Swapping antibody side chains against a LYR domain protein

The binder, an antibody Fv, covers a mostly helical surface of the Complex 1 LYR protein domain-containing protein from Percomorphaceae. This surface mixes hydrophobic side chains with basic and acidic ones and extends to the N-terminal tail.

Target: MAASTRSQVISLYKVMLKESSRFPSYNYRTYALRRVRDAFRANREVEDPKAVERLMDEGEQMLALIQRQV

Starting binder: VH: QVQLQESGPGLVEPSGTLSLTCAVSGGSFGSDLTWTWVRQTPGTGLEWIGEIDDEGKTNYNPSLKSRVTISVDKSKNQFSLKLSSVIAADTAAYYCARSDPDYLNFDYWGQGTLVTVSS VL: DIQMTQSPSSLSASVGDRVSITCRASQNIRFFVNWYQQKPGKAPKLLINAAFSRQSGVPSRVSGSGSGTDFTLTISSLQSEDFATYYCQQSSPYPLTFGQGTKVEIK

Folding the sequences together gives this model.
Amino acid sequence: MAASTRSQVISLYKVMLKESSRFPSYNYRTYALRRVRDAFRANREVEDPKAVERLMDEGEQMLALIQRQV
Amino acid sequence: QVQLQESGPGLVEPSGTLSLTCAVSGGSFGSDLTWTWVRQTPGTGLEWIGEIDDEGKTNYNPSLKSRVTISVDKSKNQFSLKLSSVIAADTAAYYCARSDPDYLNFDYWGQGTLVTVSS
Amino acid sequence: DIQMTQSPSSLSASVGDRVSITCRASQNIRFFVNWYQQKPGKAPKLLINAAFSRQSGVPSRVSGSGSGTDFTLTISSLQSEDFATYYCQQSSPYPLTFGQGTKVEIK
Repeated sequence: MAASTRSQVISLYKVMLKESSRFPSYNYRTYALRRVRDAFRANREVEDPKAVERLMDEGEQMLALIQRQV
Repeated sequence: QVQLQESGPGLVEPSGTLSLTCAVSGGSFGSDLTWTWVRQTPGTGLEWIGEIDDEGKTNYNPSLKSRVTISVDKSKNQFSLKLSSVIAADTAAYYCARSDPDYLNFDYWGQGTLVTVSS
Repeated sequence: DIQMTQSPSSLSASVGDRVSITCRASQNIRFFVNWYQQKPGKAPKLLINAAFSRQSGVPSRVSGSGSGTDFTLTISSLQSEDFATYYCQQSSPYPLTFGQGTKVEIK
């Protein structure tokens, strides 16, 4: 049985918040955390499988950008 | 700090039931955690057995599911493993662990306990 | 079930060397890989969550990378305390599965 798509979206959100909290600049950190929280809030109820897949693809791209800055 | 400790008999006869308990200290069962059994042998490596959440919902490795029961006792801050109809291949080090239900990682582990199935 | 294949099975290296261990998943698992270190007689210790995210207390010389099917754990300057066996573990579909391990020996 595969892990739930909601569990995967929540995992993405959690790791993005964790990595964003590591930005050394106060202004970038505050902005990044706000952007991640707003994105999660806007998408927390998405259940359509294709929409979830797009969220995961976009989130992975965002995570790569966050990783390069930290 | 959360600590986990396995206990139970280290020797089980073939066809018997392996029965272990994991005591959790330094924290309590939370609705945002799952509790897991993993075993390890030199030949097969690490194998996920199954997990249980604080509401008693279980998920088992399909390879073992017909023989496995995991249960929780919140009042004692413990969860347990029973593996029935054991064979020599069930000889392993058994670990209990805590996992985040979203990450599905294992961030705290017990020390492990060796269980031998003597033939 | 997702098969996780690690390479190499073992390696010998000197203090100061850069060491890389790879893990290949049998299908796309995005970033859902965790890495563990295990020393003889001890339980595994979680090092890396979600392919790259270091756990608290893990030194910066230890890093993870990759996505999709190919993942790498790198120790940029090996220290004597890094002698251990390393495991990857996928966390996308159940059942959760581990790689067979990579033993790192200090030469």

All structures and changes in binding here come from computation, and none has been checked by measurement. Numbering runs sequentially along each chain. Binder residues are marked VH or VL, and unmarked residues belong to the target. Each mutant is built on the running best and compared with it.

1. Should we expect VH D102P/Y103I with VL F52L to boost binding? No, expect a decline. VH Pro102 cannot keep the aspartate's salt bridge to Lys14, and VH Ile103 leaves Ser11 and Lys14 for Val15. VL Leu52 still reaches Gln67 but gives up Glu19 and Leu63. The binder shifts, and VH Asp100 pairs with Lys18 instead of Lys14. The starting design remains the running best.

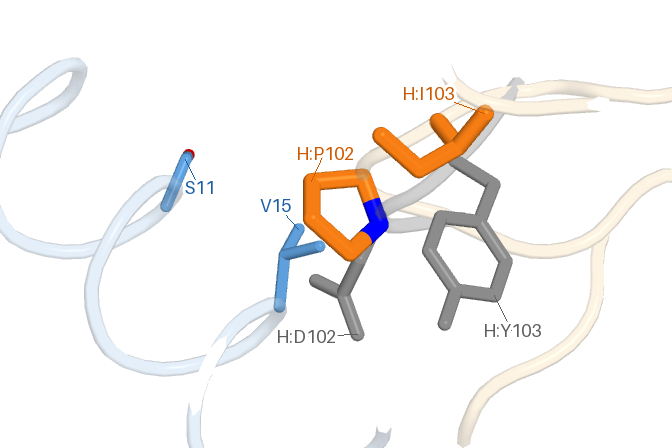
VH D102P/Y103I beside Ser11 and Val15, with old side chains in gray overlaid on the new pose, new ones in orange and target residues in blue. Here and below, any dashes link polar atoms that lie close in one sampled model; the text counts only contacts that most of the models share.

2. Is VL F52H/S53H/S92E likely to hurt the interaction? Yes, it likely hurts a great deal. No reliable pose emerges, so only the old contacts offer clues. VL Phe52 lies against Glu19, Leu63 and Gln67, while VL Ser53 hydrogen-bonds to Lys18 and Glu19, and VL Ser92 to Gln8. Larger side chains may not fit where these serines sit.

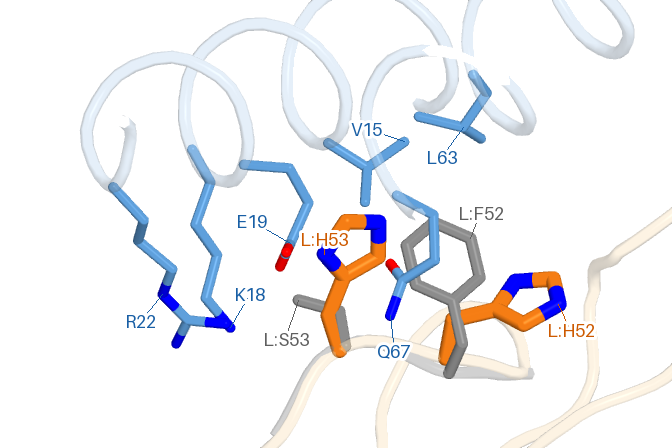
VL F52H/S53H placed on the earlier pose, near Lys18, Glu19, Leu63 and Gln67.

3. Does VH D100E/D102E enhance binding? No, it is predicted to reduce it. Both swaps keep the charge and add one carbon of length. VH Glu102 retains the salt bridge to Lys14, but VH Glu100 loses its own and finds no lasting partner. Reach apparently matters here as well as charge.

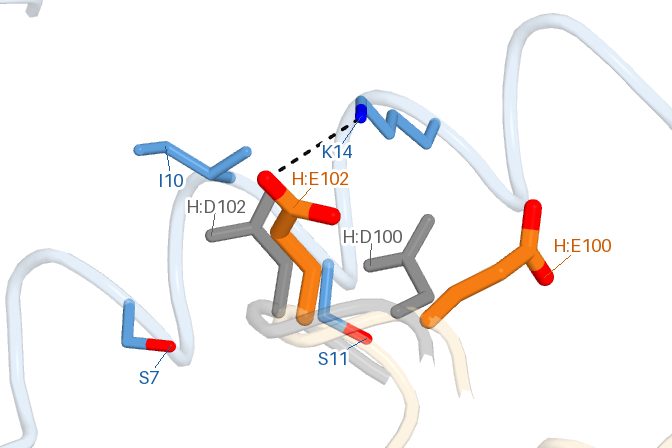
VH D100E/D102E with Ser7, Ile10, Ser11 and Lys14.

4. Should we expect VH Y103W with VL F31M/F52M to boost binding? No, expect little change. The flexible methionines keep the phenylalanines' partners, and VL Met31 adds Leu63. VH Trp103 trades Lys14 for Leu12 and Val15. VH Asp102 gains hydrogen bonds to Ser7 and Ser11, while VH Asp100 loses its salt bridge. Gains and losses seem to cancel, and the swaps are not kept.

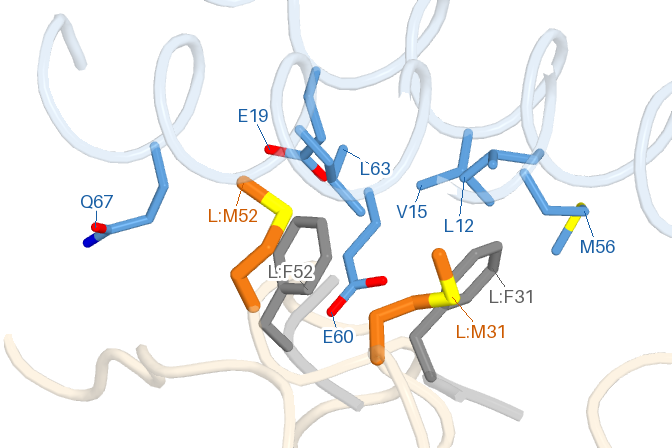
VL F31M/F52M with Leu12, Glu19, Met56, Glu60, Leu63 and Gln67.

5. Is VH Y103W with VL R54E likely to hurt the interaction? Yes, a large loss is predicted, and the model cannot place the binder with confidence. The tryptophan was tolerated in mutant 4, which casts suspicion on the charge reversal, although the accompanying swaps differ. VL Arg54 bonds to Lys18 and Arg22 through its backbone, so those contacts do not explain why its side chain would matter.

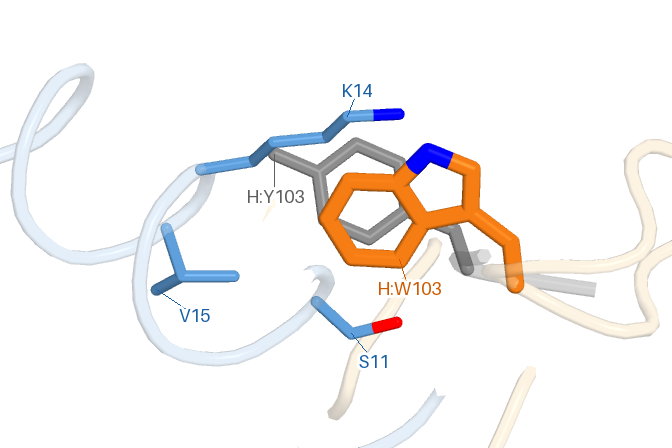
VH Y103W with Ser11, Lys14 and Val15.

6. Does VH D102Y with VL F31M/P93L enhance binding? Yes, it is predicted to. VH Tyr102 gives up a salt bridge but lies along Ser7, Ile10, Ser11 and Lys14, with a backbone hydrogen bond to Ser11. VL Leu93 adds Met1 to the proline's contact with Ala2, while VL Met31 keeps only Leu12. Broader packing may outweigh the lost charge pair, though no swap is tested alone. This mutant becomes the running best.

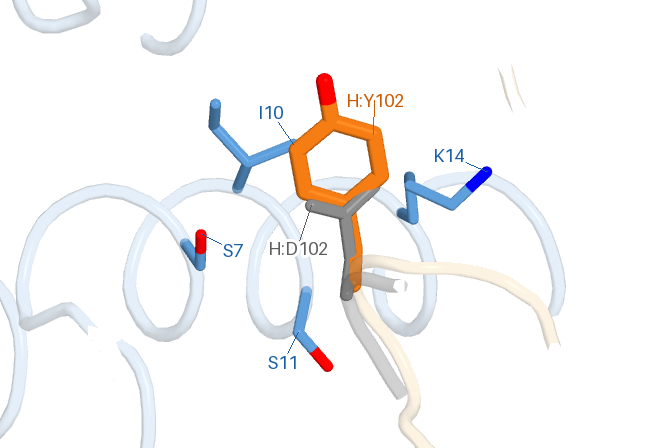
VH D102Y with Ser7, Ile10, Ser11 and Lys14.

7. Should we expect VH Y102V with VL R30N/Y94W to boost binding? No, expect a steep decline. The pose becomes uncertain. Valine is probably too short to cover the tyrosine's stretch of helix, and asparagine cannot reproduce the salt bridges from VL Arg30 to Glu53, Asp57 and Glu60. The swap at VL Tyr94 may also disturb its contacts with Met1 and Ala3.

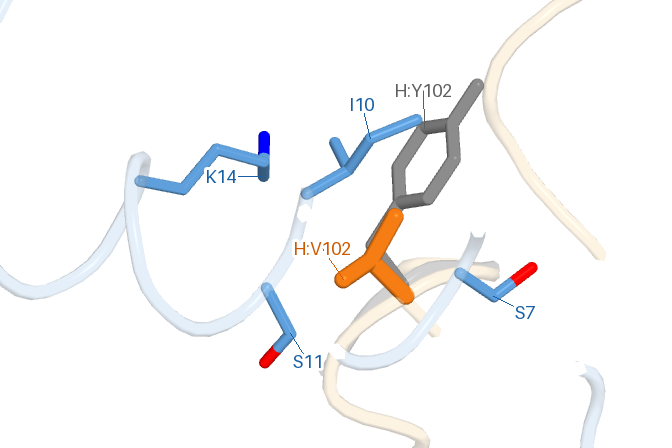
VH Y102V placed on the earlier pose, beside Ser7, Ile10, Ser11 and Lys14.

8. Is VH L104S with VL S53Y likely to hurt the interaction? Yes, it probably hurts badly, and no dependable pose is found. VH Leu104 only grazes Ala3, whereas VL Ser53 bonds to both Lys18 and Glu19. As in mutant 2, a ring replacing this small serine is a plausible cause.

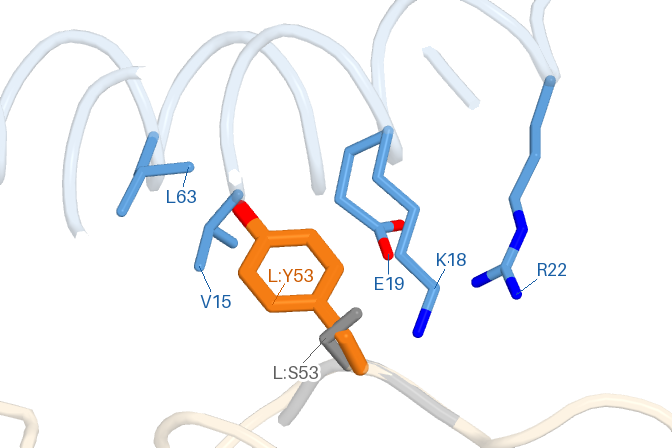
VL S53Y placed on the earlier pose, near Val15, Lys18, Glu19 and Arg22.

9. Does VH Y103V with VL Q55N enhance binding? Yes, the prediction is for tighter binding. VH Val103 still rests on Lys14 but drops the tyrosine's hydrogen bond and its contact with Val15. VL Asn55 hardly reaches Lys18, which now bonds to VL Asn49 instead. VH Asp100 gains packing against Lys14, and VL Ser92 regains a bond to Gln8 lost in mutant 6. The smaller side chains may let their neighbours settle closer, and both join the running best.

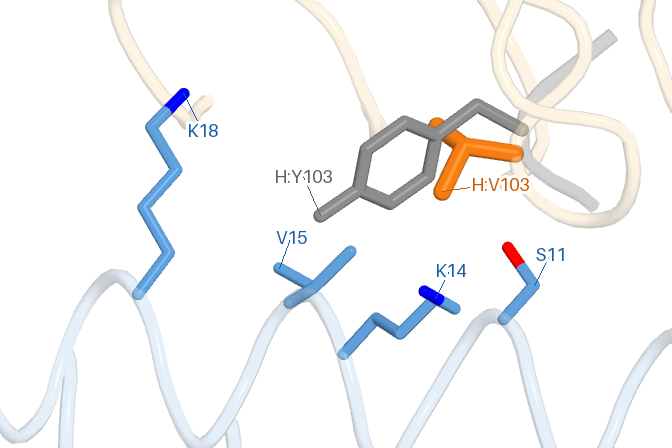
VH Y103V with Ser11, Lys14, Val15 and Lys18.

10. Should we expect VL A50N/L93F/Y94H to boost binding? No, expect a large drop. VL Asn50 still meets Val15, but puts a polar amide against a hydrophobic side chain. Nearby, VL Asn49 and VL Ser53 both lose their bonds to Lys18, perhaps through crowding. VL Phe93 keeps Ala2 but loses Met1, and VL 94 has no stable contact before or after.

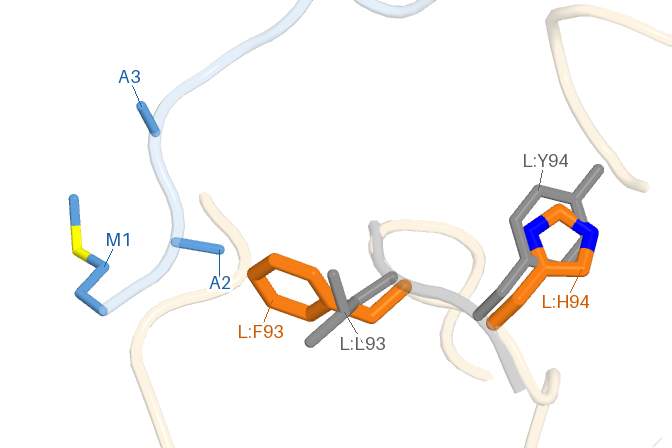
VL L93F/Y94H with Met1, Ala2 and Ala3.

11. Is VL F32V/F52Y/R54N likely to hurt the interaction? Yes, a severe loss is expected, with no trustworthy pose. Valine offers less surface than VL Phe32 lays against Gln8 and Met56. Tyrosine adds a hydroxyl to the ring beside Leu63, and VL Arg54, whose backbone holds Lys18, is replaced again. Any of these could be responsible.

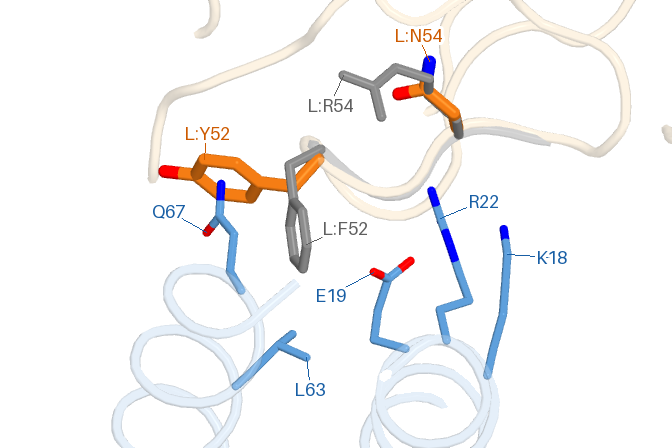
VL F52Y/R54N placed on the earlier pose, near Lys18, Glu19, Arg22, Leu63 and Gln67.

12. Does VL F32G/L93F enhance binding? No, predicted binding falls sharply. Glycine removes the ring that lay against Gln8 and Met56, and VL Phe93 again loses Met1. VL Met31 also lets go of Leu12, and VL Ser92 loses a bond to Gln8. The missing ring may leave a gap that loosens this whole patch.

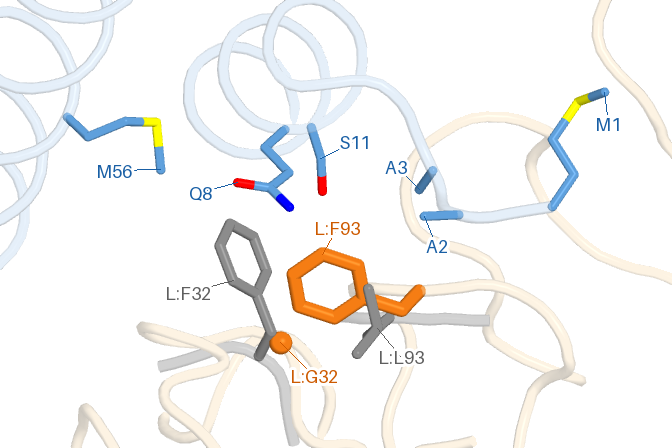
VL F32G/L93F with Met1, Ala2, Gln8 and Met56.

13. Should we expect VH D54Y/L104K with VL S91V to boost binding? Yes, a boost is likely. None of these positions holds a lasting contact with the target before or after, and the only gain is VL Asn28 meeting Met1. The contacts do not explain the result, though an effect on loop shape is possible. All three swaps enter the running best.

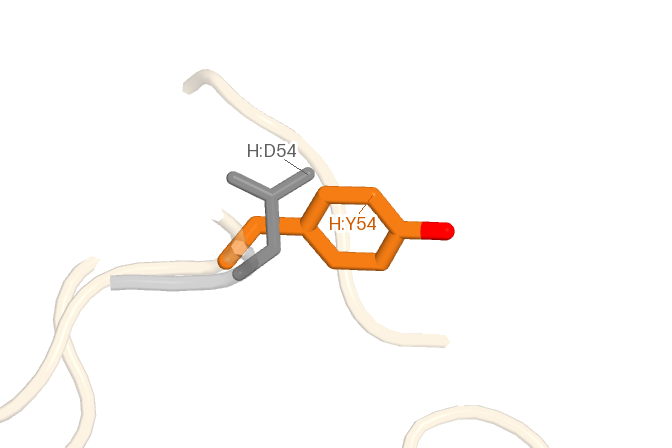
VH D54Y, with no target residue close enough to be drawn.

14. Is VH Y102A with VL S53F/S92N likely to hurt the interaction? Yes, it is predicted to do substantial harm, and the binder has no clear pose. Alanine removes the ring that spans Ser7 to Lys14. Phenylalanine cannot make the side-chain bonds of VL Ser53 to Lys18 and Glu19, and asparagine may fit poorly where VL Ser92 holds Gln8.

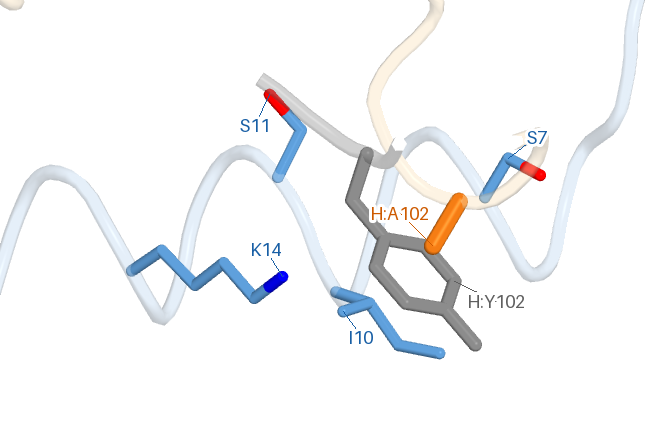
VH Y102A with Ser7, Ile10, Ser11 and Lys14.

15. Does VH D100G with VL S53R/S92R enhance binding? No, computed binding is far weaker, and the pose is unresolved. Glycine removes the charge that VH Asp100 pairs with Lys14. Long arginines replace two small hydrogen-bonding serines, and the one at VL 53 may also be repelled by Lys18 and Arg22.

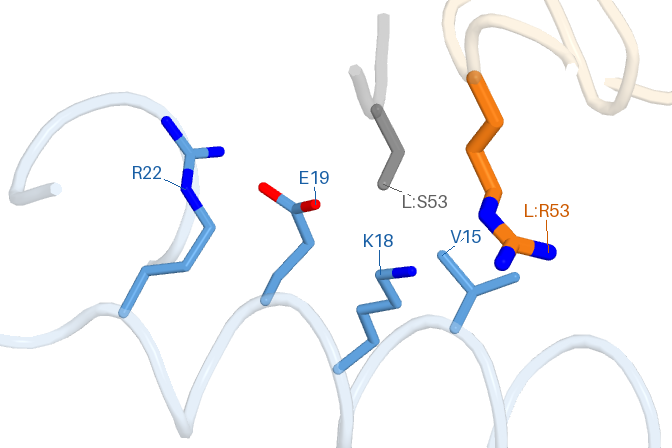
VL S53R with Val15, Lys18, Glu19 and Arg22.

The best design overall is mutant 13, which carries VH D54Y/D102Y/Y103V/L104K and VL F31M/Q55N/S91V/P93L. It is predicted to bind far better than the starting design, and its interface is modelled with confidence.

Final binder: VH: QVQLQESGPGLVEPSGTLSLTCAVSGGSFGSDLTWTWVRQTPGTGLEWIGEIDYEGKTNYNPSLKSRVTISVDKSKNQFSLKLSSVIAADTAAYYCARSDPYVKNFDYWGQGTLVTVSS VL: DIQMTQSPSSLSASVGDRVSITCRASQNIRMFVNWYQQKPGKAPKLLINAAFSRNSGVPSRVSGSGSGTDFTLTISSLQSEDFATYYCQQVSLYPLTFGQGTKVEIK

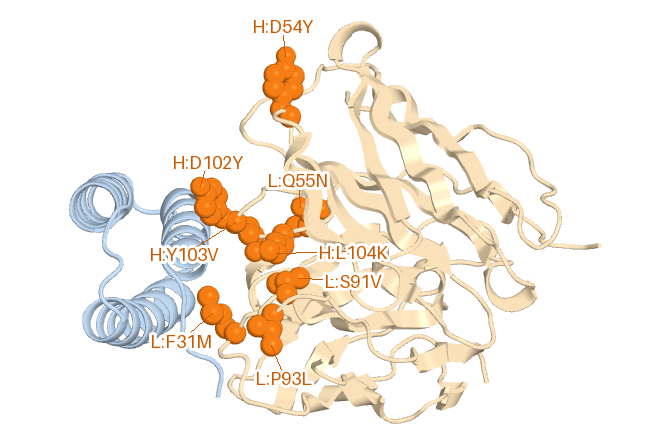
The final complex, with the target in pale blue, the binder in pale orange and side chains that differ from the start as orange spheres.

Along the target's first helix, the predictions favor a short acidic side chain at VH 100 facing Lys14, a broad aromatic at VH 102 covering Ser7 to Lys14, and a compact valine at VH 103. They favor small residues at VL 50, against Val15, and at VL 53 and VL 92, where serines bond to Lys18, Glu19 and Gln8. Across the rest of the surface, the best design keeps arginine at VL 30 for Glu53, Asp57 and Glu60, phenylalanine at VL 32 for Gln8 and Met56, and phenylalanine at VL 52 for Glu19, Leu63 and Gln67. Methionine at VL 31 covers Leu12, while VL Asn49 and the backbone of VL Arg54 help hold Lys18.

The predictions argue against enlarging either serine or VL Ala50, shrinking VL Phe32 or VH Tyr102, replacing either arginine, and putting phenylalanine at VL 93. Because every mutant combines swaps, each of these preferences is an inference from groups of changes.